# Side chains of a minibinder against an Ead/Ea22-like protein

The surface covered by the binder combined helices, a beta strand and the loops at either end of that strand. It belonged to an Ead/Ea22-like family protein from Enterobacteriaceae, and the binder was a 63-residue miniprotein. Every structure and every verdict on binding here came from computation, not measurement.

Target sequence: MTDITELAQSHELLIANGQQTADLLRHLADNEIDSDYFAVVSECESYGKETDAELSITEFALRAAGYVDALVEELEKAQETIAFQQGEIKALLSSLESRTVKLPAERFCPAEYAGSQLWSETEVWNKAITACADALRAAGFKVEAE

Starting binder: GPPRIRRITFEAVMKNERDFERVAEVLIRLANLARQLSPDEIESIEITVDRAERRVEMRIRRR

The starting binder had no reliably modelled position on the target. Each mutant was built on, and compared with, the parent sequence, meaning the best design so far. All substitutions were in the binder.

## The binder's helix and first strand

Predicted affinity after changing leucine 27 to arginine and leucine 37 to isoleucine turned out lower. These helix substitutions introduced a charge and a beta-branched side chain, which helices tend to disfavor. Neither parent nor mutant docked convincingly, so no contacts could explain the drop.

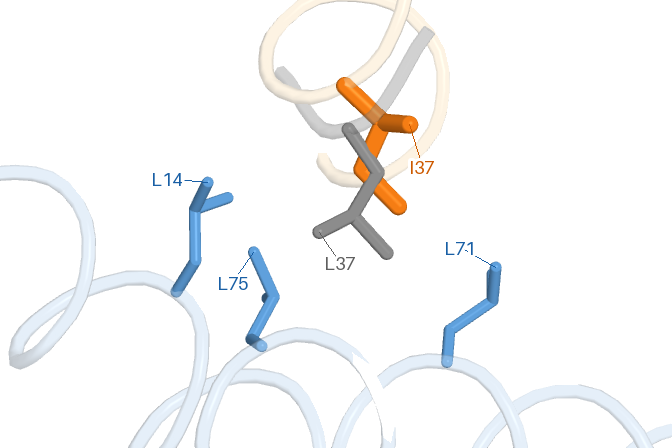
Leucine 37 to isoleucine near target Leu14, Leu71 and Leu75, with the old side chain gray, the new one orange and target residues blue. These views use one predicted model apiece and draw its polar contacts as dashes; only those that persist from model to model count as bonds in the text.

The mutant with arginine 4 to isoleucine and valine 13 to tyrosine was judged about equivalent to the parent sequence in modelled binding. A greasier N-terminal loop and an aromatic ring on the first strand left its placement unresolved.

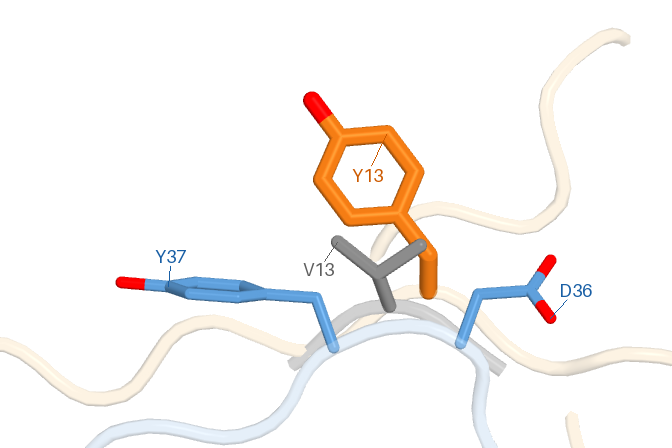
Valine 13 to tyrosine, shown with target Asp36 and Tyr37.

Changing arginine 7 to proline and glutamate 25 to valine left the binder predicted to stick much as before. Proline removed a backbone NH from the strand and valine removed a helix charge, but there was no defined interface to disrupt.

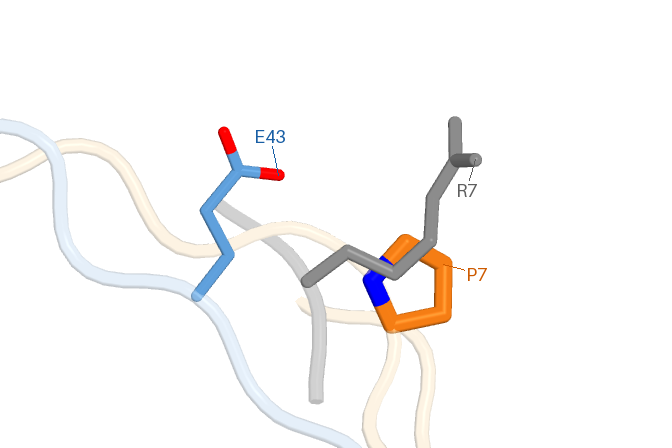
Arginine 7 to proline, shown with target Glu43.

Computed affinity following lysine 15 to asparagine and glutamine 36 to leucine was essentially unchanged. The loop after the strand lost a charge and the helix gained a nonpolar group, without the binder settling anywhere.

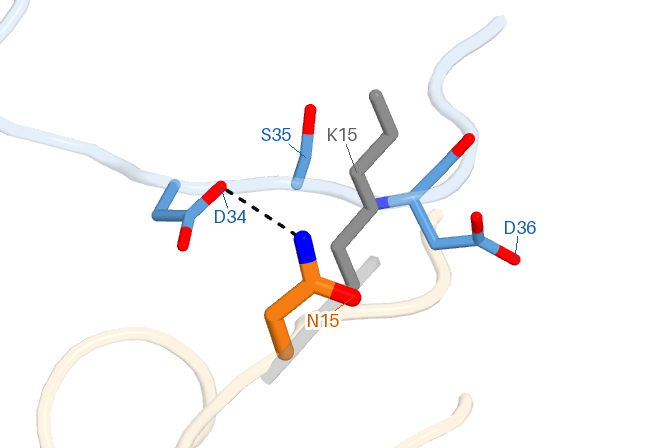
Lysine 15 to asparagine beside target Asp34, Ser35 and Asp36.

Next came arginine 6 to glutamine with glutamate 11 to leucine, and predicted binding was on a par with the parent's. Removing these opposite charges from the strand produced no dependable contacts.

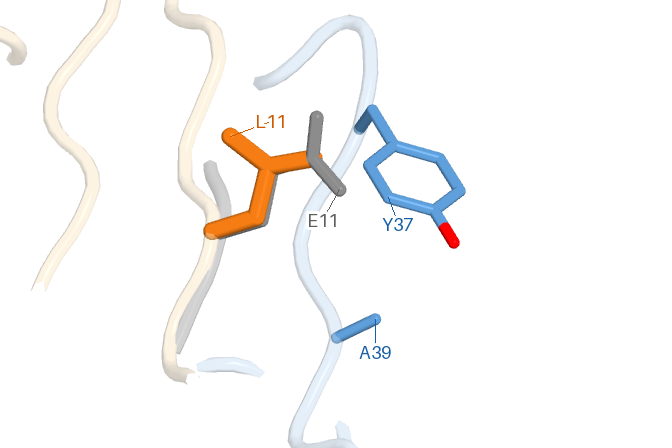
Glutamate 11 to leucine, shown with target Tyr37 and Ala39.

Threonine 9 to tyrosine plus leucine 30 to isoleucine made the binder stick less tightly in the prediction. The strand gained bulk and the helix gained branching near its backbone, but docking remained too uncertain to locate the problem.

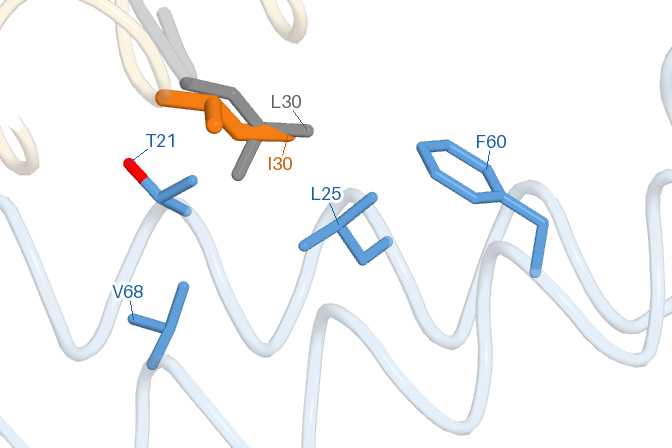
Leucine 30 to isoleucine near target Thr21, Leu25, Phe60 and Val68.

With aspartate 19 to glutamate and, again, leucine 30 to isoleucine, both in the helix, expected affinity came out lower. There were no reliable contacts to inspect. Ile30 was a suspect, having appeared in two poorer mutants, although it was never tested alone.

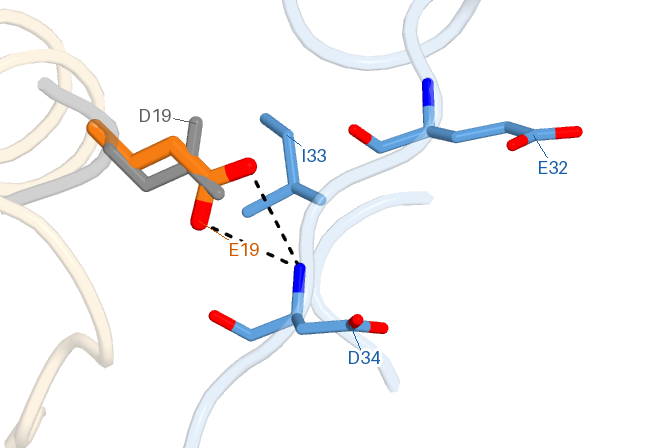
Aspartate 19 to glutamate beside target Glu32, Ile33 and Asp34.

## Strand position 11 and the helical face

A mutant carrying isoleucine 5 to arginine, glutamate 11 to tryptophan and arginine 29 to leucine was judged comparable in predicted binding. These changes spanned loop, strand and helix, and even the large indole ring did not anchor the binder. The starting design remained the parent sequence.

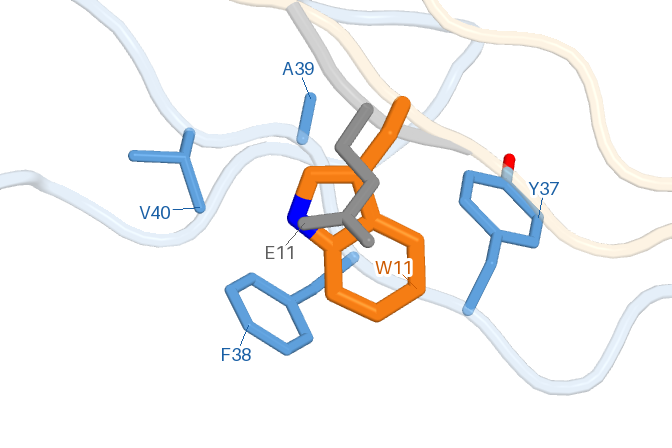
Glutamate 11 to tryptophan alongside target Tyr37, Phe38, Ala39 and Val40.

Glutamate 11 to isoleucine together with leucine 33 to phenylalanine made the modelled binder hold on more tightly. A well-defined complex appeared where there had been none. Binder Ile11 lay against target Tyr37 and formed a main-chain hydrogen bond with target Ala39, pairing the two strands. On the binder's helix, Phe33 rested on target Leu14, Gly18 and Val68.

Isoleucine favors strands and offers nonpolar surface to a tyrosine ring, while a glycine in a target helix leaves room for an incoming aromatic group. Either effect could have mattered, and both substitutions entered the parent sequence.

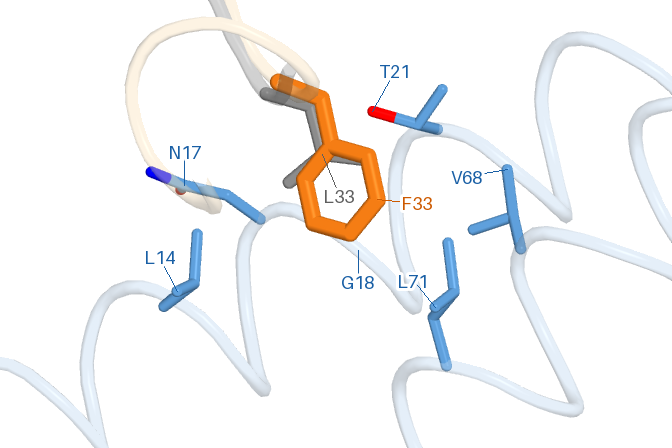
Leucine 33 to phenylalanine among target Leu14, Asn17, Gly18, Thr21, Val68 and Leu71.

Predicted affinity after reverting isoleucine 11 to glutamate and changing methionine 14 to valine turned out much lower. The defined complex vanished, taking with it Ile11's contacts and the packing of binder Met14 against target Ser35 and Ile57. Phe33 was still present, so it could not hold the binder in place despite these changes. The returning charge, the shorter side chain at 14 or both could have been responsible, and the parent was kept.

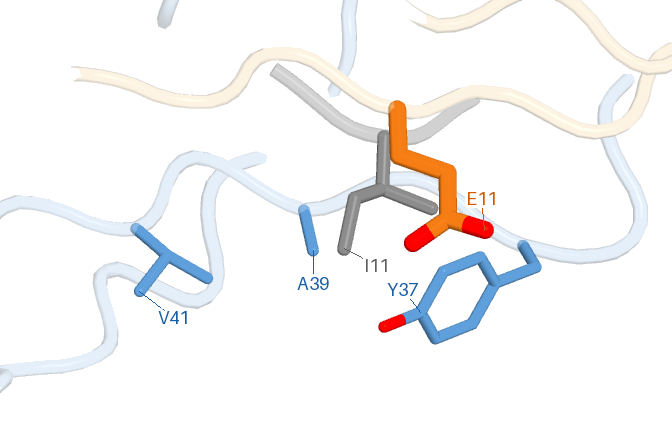
Isoleucine 11 to glutamate, shown with target Tyr37, Ala39 and Val41.

The mutant with phenylalanine 10 to methionine and arginine 29 to serine was judged far better in computed binding. On the strand, Met10 touched target Val40 and Phe60 just as the ring had, though a flexible chain may have fitted them more comfortably. On the helix, Arg29 had leaned on target Leu24, whereas Ser29 hydrogen-bonded to target Thr21 through both side chain and backbone. Binder Glu25 now packed against target Leu24.

A small hydroxyl plausibly let the helices sit closer than a long arginine did. The two substitutions were not separated, and both were carried forward.

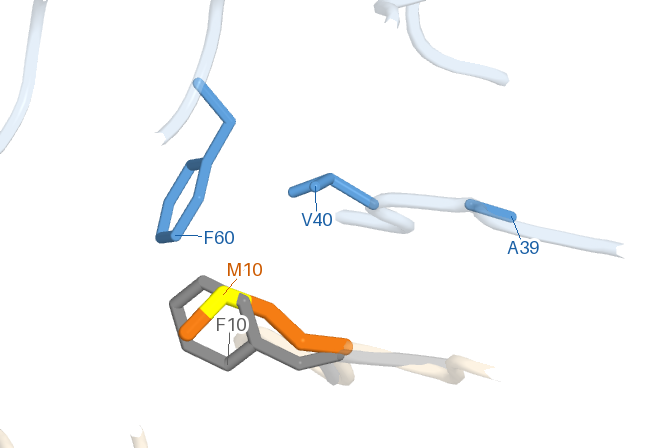
Phenylalanine 10 to methionine near target Ala39, Val40 and Phe60.

## Along the strand edge and its flanking loops

Methionine 14 to leucine, serine 38 to alanine and isoleucine 47 to valine together made the binder stick more tightly, as modelled. The contacts did not explain this. Met14 had by then been touching target Ile33, Ser35 and Ile57, and Leu14 retained only Ser35. Binder positions 38, in a loop, and 47, in the second strand, had no consistent target contact before or after. An effect on the binder's own fold was possible, and all three joined the parent sequence.

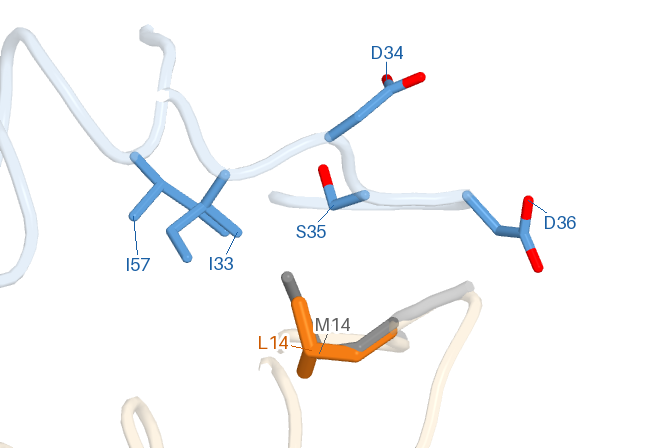
Methionine 14 to leucine, shown with target Ile33, Asp34, Ser35, Asp36 and Ile57.

Expected affinity following arginine 6 to glutamine and glutamate 25 to arginine was about the same. Gln6 kept the main-chain hydrogen bond to target Glu43 and replaced Arg6's salt bridge to target Glu45 with a hydrogen bond. Arg25 only grazed target Gln20 and Leu24, where Glu25 had packed against Leu24.

Binder Pro3 also lost its contact with target Cys44, and binder Arg4 its backbone bond and salt bridge to target Glu45. That so much could go at no evident cost suggested a forgiving periphery. The parent sequence stayed.

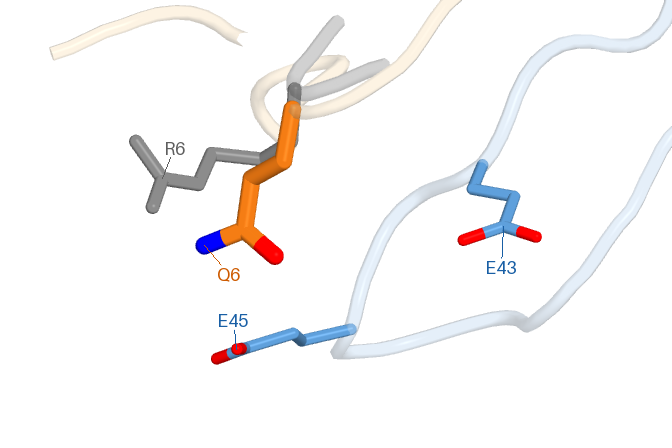
Arginine 6 to glutamine beside target Glu43 and Glu45.

The combination of isoleucine 5 to valine, alanine 12 to arginine and leucine 27 to asparagine was judged far worse in predicted binding. Position 5 merely brushed the target either way. Arg12 kept alanine's contact with target Phe38, reached target Ile57 and hydrogen-bonded to the backbone of target Leu55, while binder Gln36 gained packing on target Leu14.

However, Asn27 lost leucine's contact with target Phe60, and binder Met10 lost one it had acquired with target Phe38. A bulky charge and a polar amide probably disturbed this hydrophobic cluster more than the new contacts could repay. None of the three was retained.

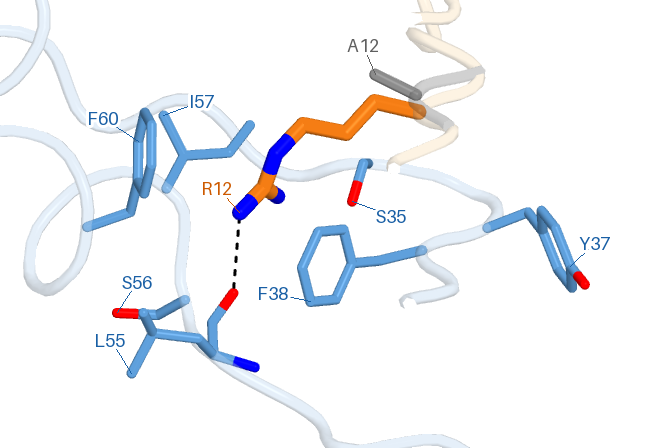
Alanine 12 to arginine among target residues including Phe38, Leu55, Ile57 and Phe60.

Glycine 1 to serine with arginine 6 to serine left the binder expected to stick about as tightly as before. Residue 1 had no lasting target contact in either form. Ser6 gave up the salt bridge but still touched target Glu45, preserved the main-chain bond to target Glu43 and added a side-chain bond to that residue's backbone. As with glutamine, the charge appeared dispensable while the strands stayed paired. The parent was unchanged.

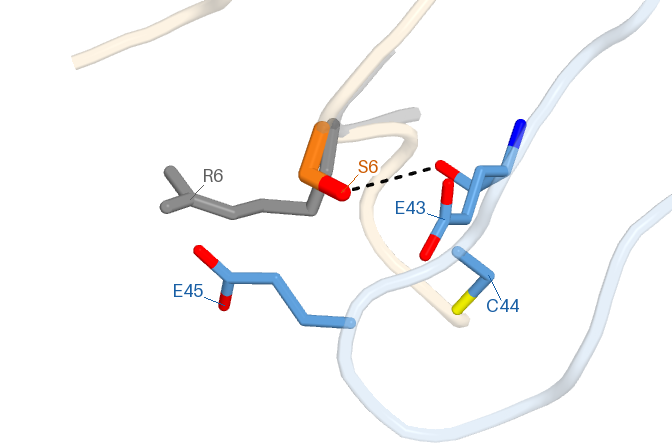
Arginine 6 to serine beside target Glu43, Cys44 and Glu45.

Modelled affinity after arginine 6 to tyrosine and leucine 14 to lysine turned out much lower. Tyr6 only skimmed target Cys44, losing both the salt bridge and the backbone bond that glutamine and serine had preserved. Binder Pro3 came away from target Cys44 and Tyr47, and binder Arg4 lost its backbone bond to target Glu45.

At the strand's other end, Lys14 touched target Asp36 instead of Ser35, and in between binder Ile8 newly met target Phe60. The ring may have pried the strands apart, but the charge at 14 could also have contributed. Both were discarded.

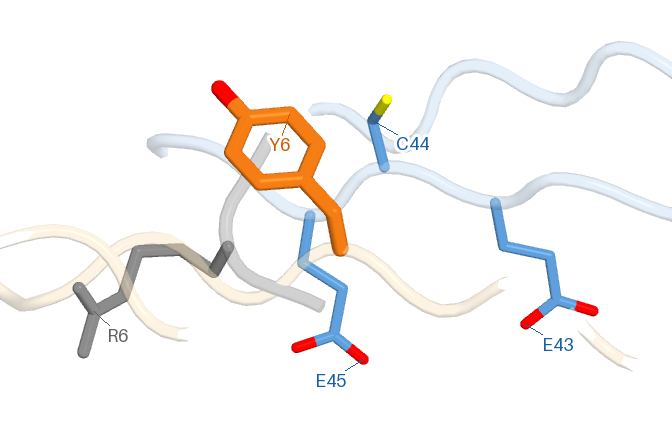
Arginine 6 to tyrosine, shown with target Glu43, Cys44 and Glu45.

The mutant with methionine 10 to asparagine and leucine 27 to valine was judged far worse than the parent sequence in computed binding. Met10 had packed against target Phe38, Val40 and Phe60, whereas Asn10 made only glancing contact with target Ala39, Val40 and Phe60. Val27 no longer reached target Phe60. Both changes withdrew nonpolar surface from the same ring, and valine's lost contact suggested that position 27 needed length as well as hydrophobicity.

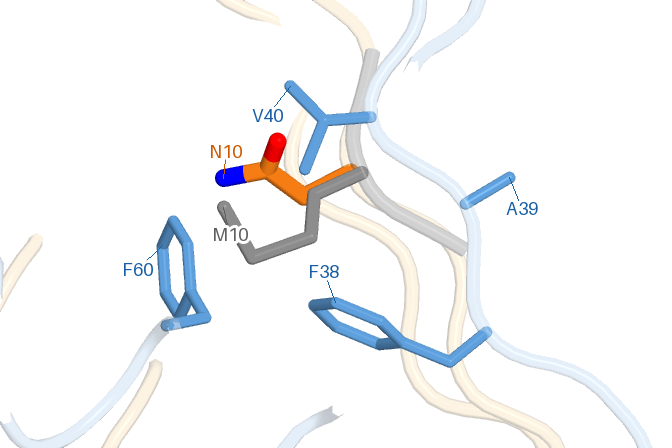
Methionine 10 to asparagine near target Phe38, Ala39, Val40 and Phe60.

## The whole interface

The best design overall carried Met10, Ile11, Leu14, Ser29, Phe33, Ala38 and Val47. It was predicted to bind far better than the start, with a well-defined interface.

Final binder: GPPRIRRITMIAVLKNERDFERVAEVLISLANFARQLAPDEIESIEVTVDRAERRVEMRIRRR

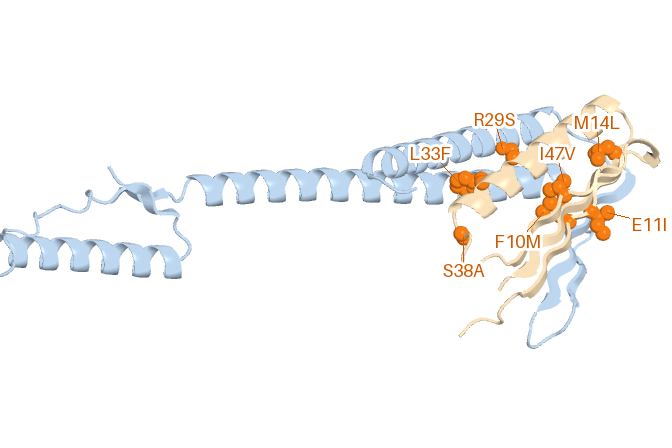
The final complex, with the target pale blue, the binder pale orange and side chains differing from the start as orange spheres.

The predictions favored a binder that paired a strand with the target from Asp36 to Glu45 and laid a helix across its helices. On the binder's strand, that meant isoleucine at 11 against target Tyr37, methionine at 10 against target Phe38, Val40 and Phe60, a small alanine at 12 and leucine at 14. Binder Arg4, Arg6, Arg7 and Lys15 met target acids at the margins, although position 6 also accepted glutamine or serine.

On the binder's helix, the favored residues were Leu27 reaching target Phe60, a small hydrogen-bonding Ser29 and a nonpolar Leu30 at target Thr21, an aromatic Phe33 over target Gly18, and Leu37 against target Leu14, Leu71 and Leu75.

Since substitutions always came in groups, the warnings were provisional. The predictions argued against charge at binder positions 11, 12 and 14, a polar residue at 10, shorter or polar residues at 14 or 27, tyrosine at 6 and isoleucine at 30. Above all, they favored keeping the strands paired and target Phe38 and Phe60 covered by nonpolar side chains.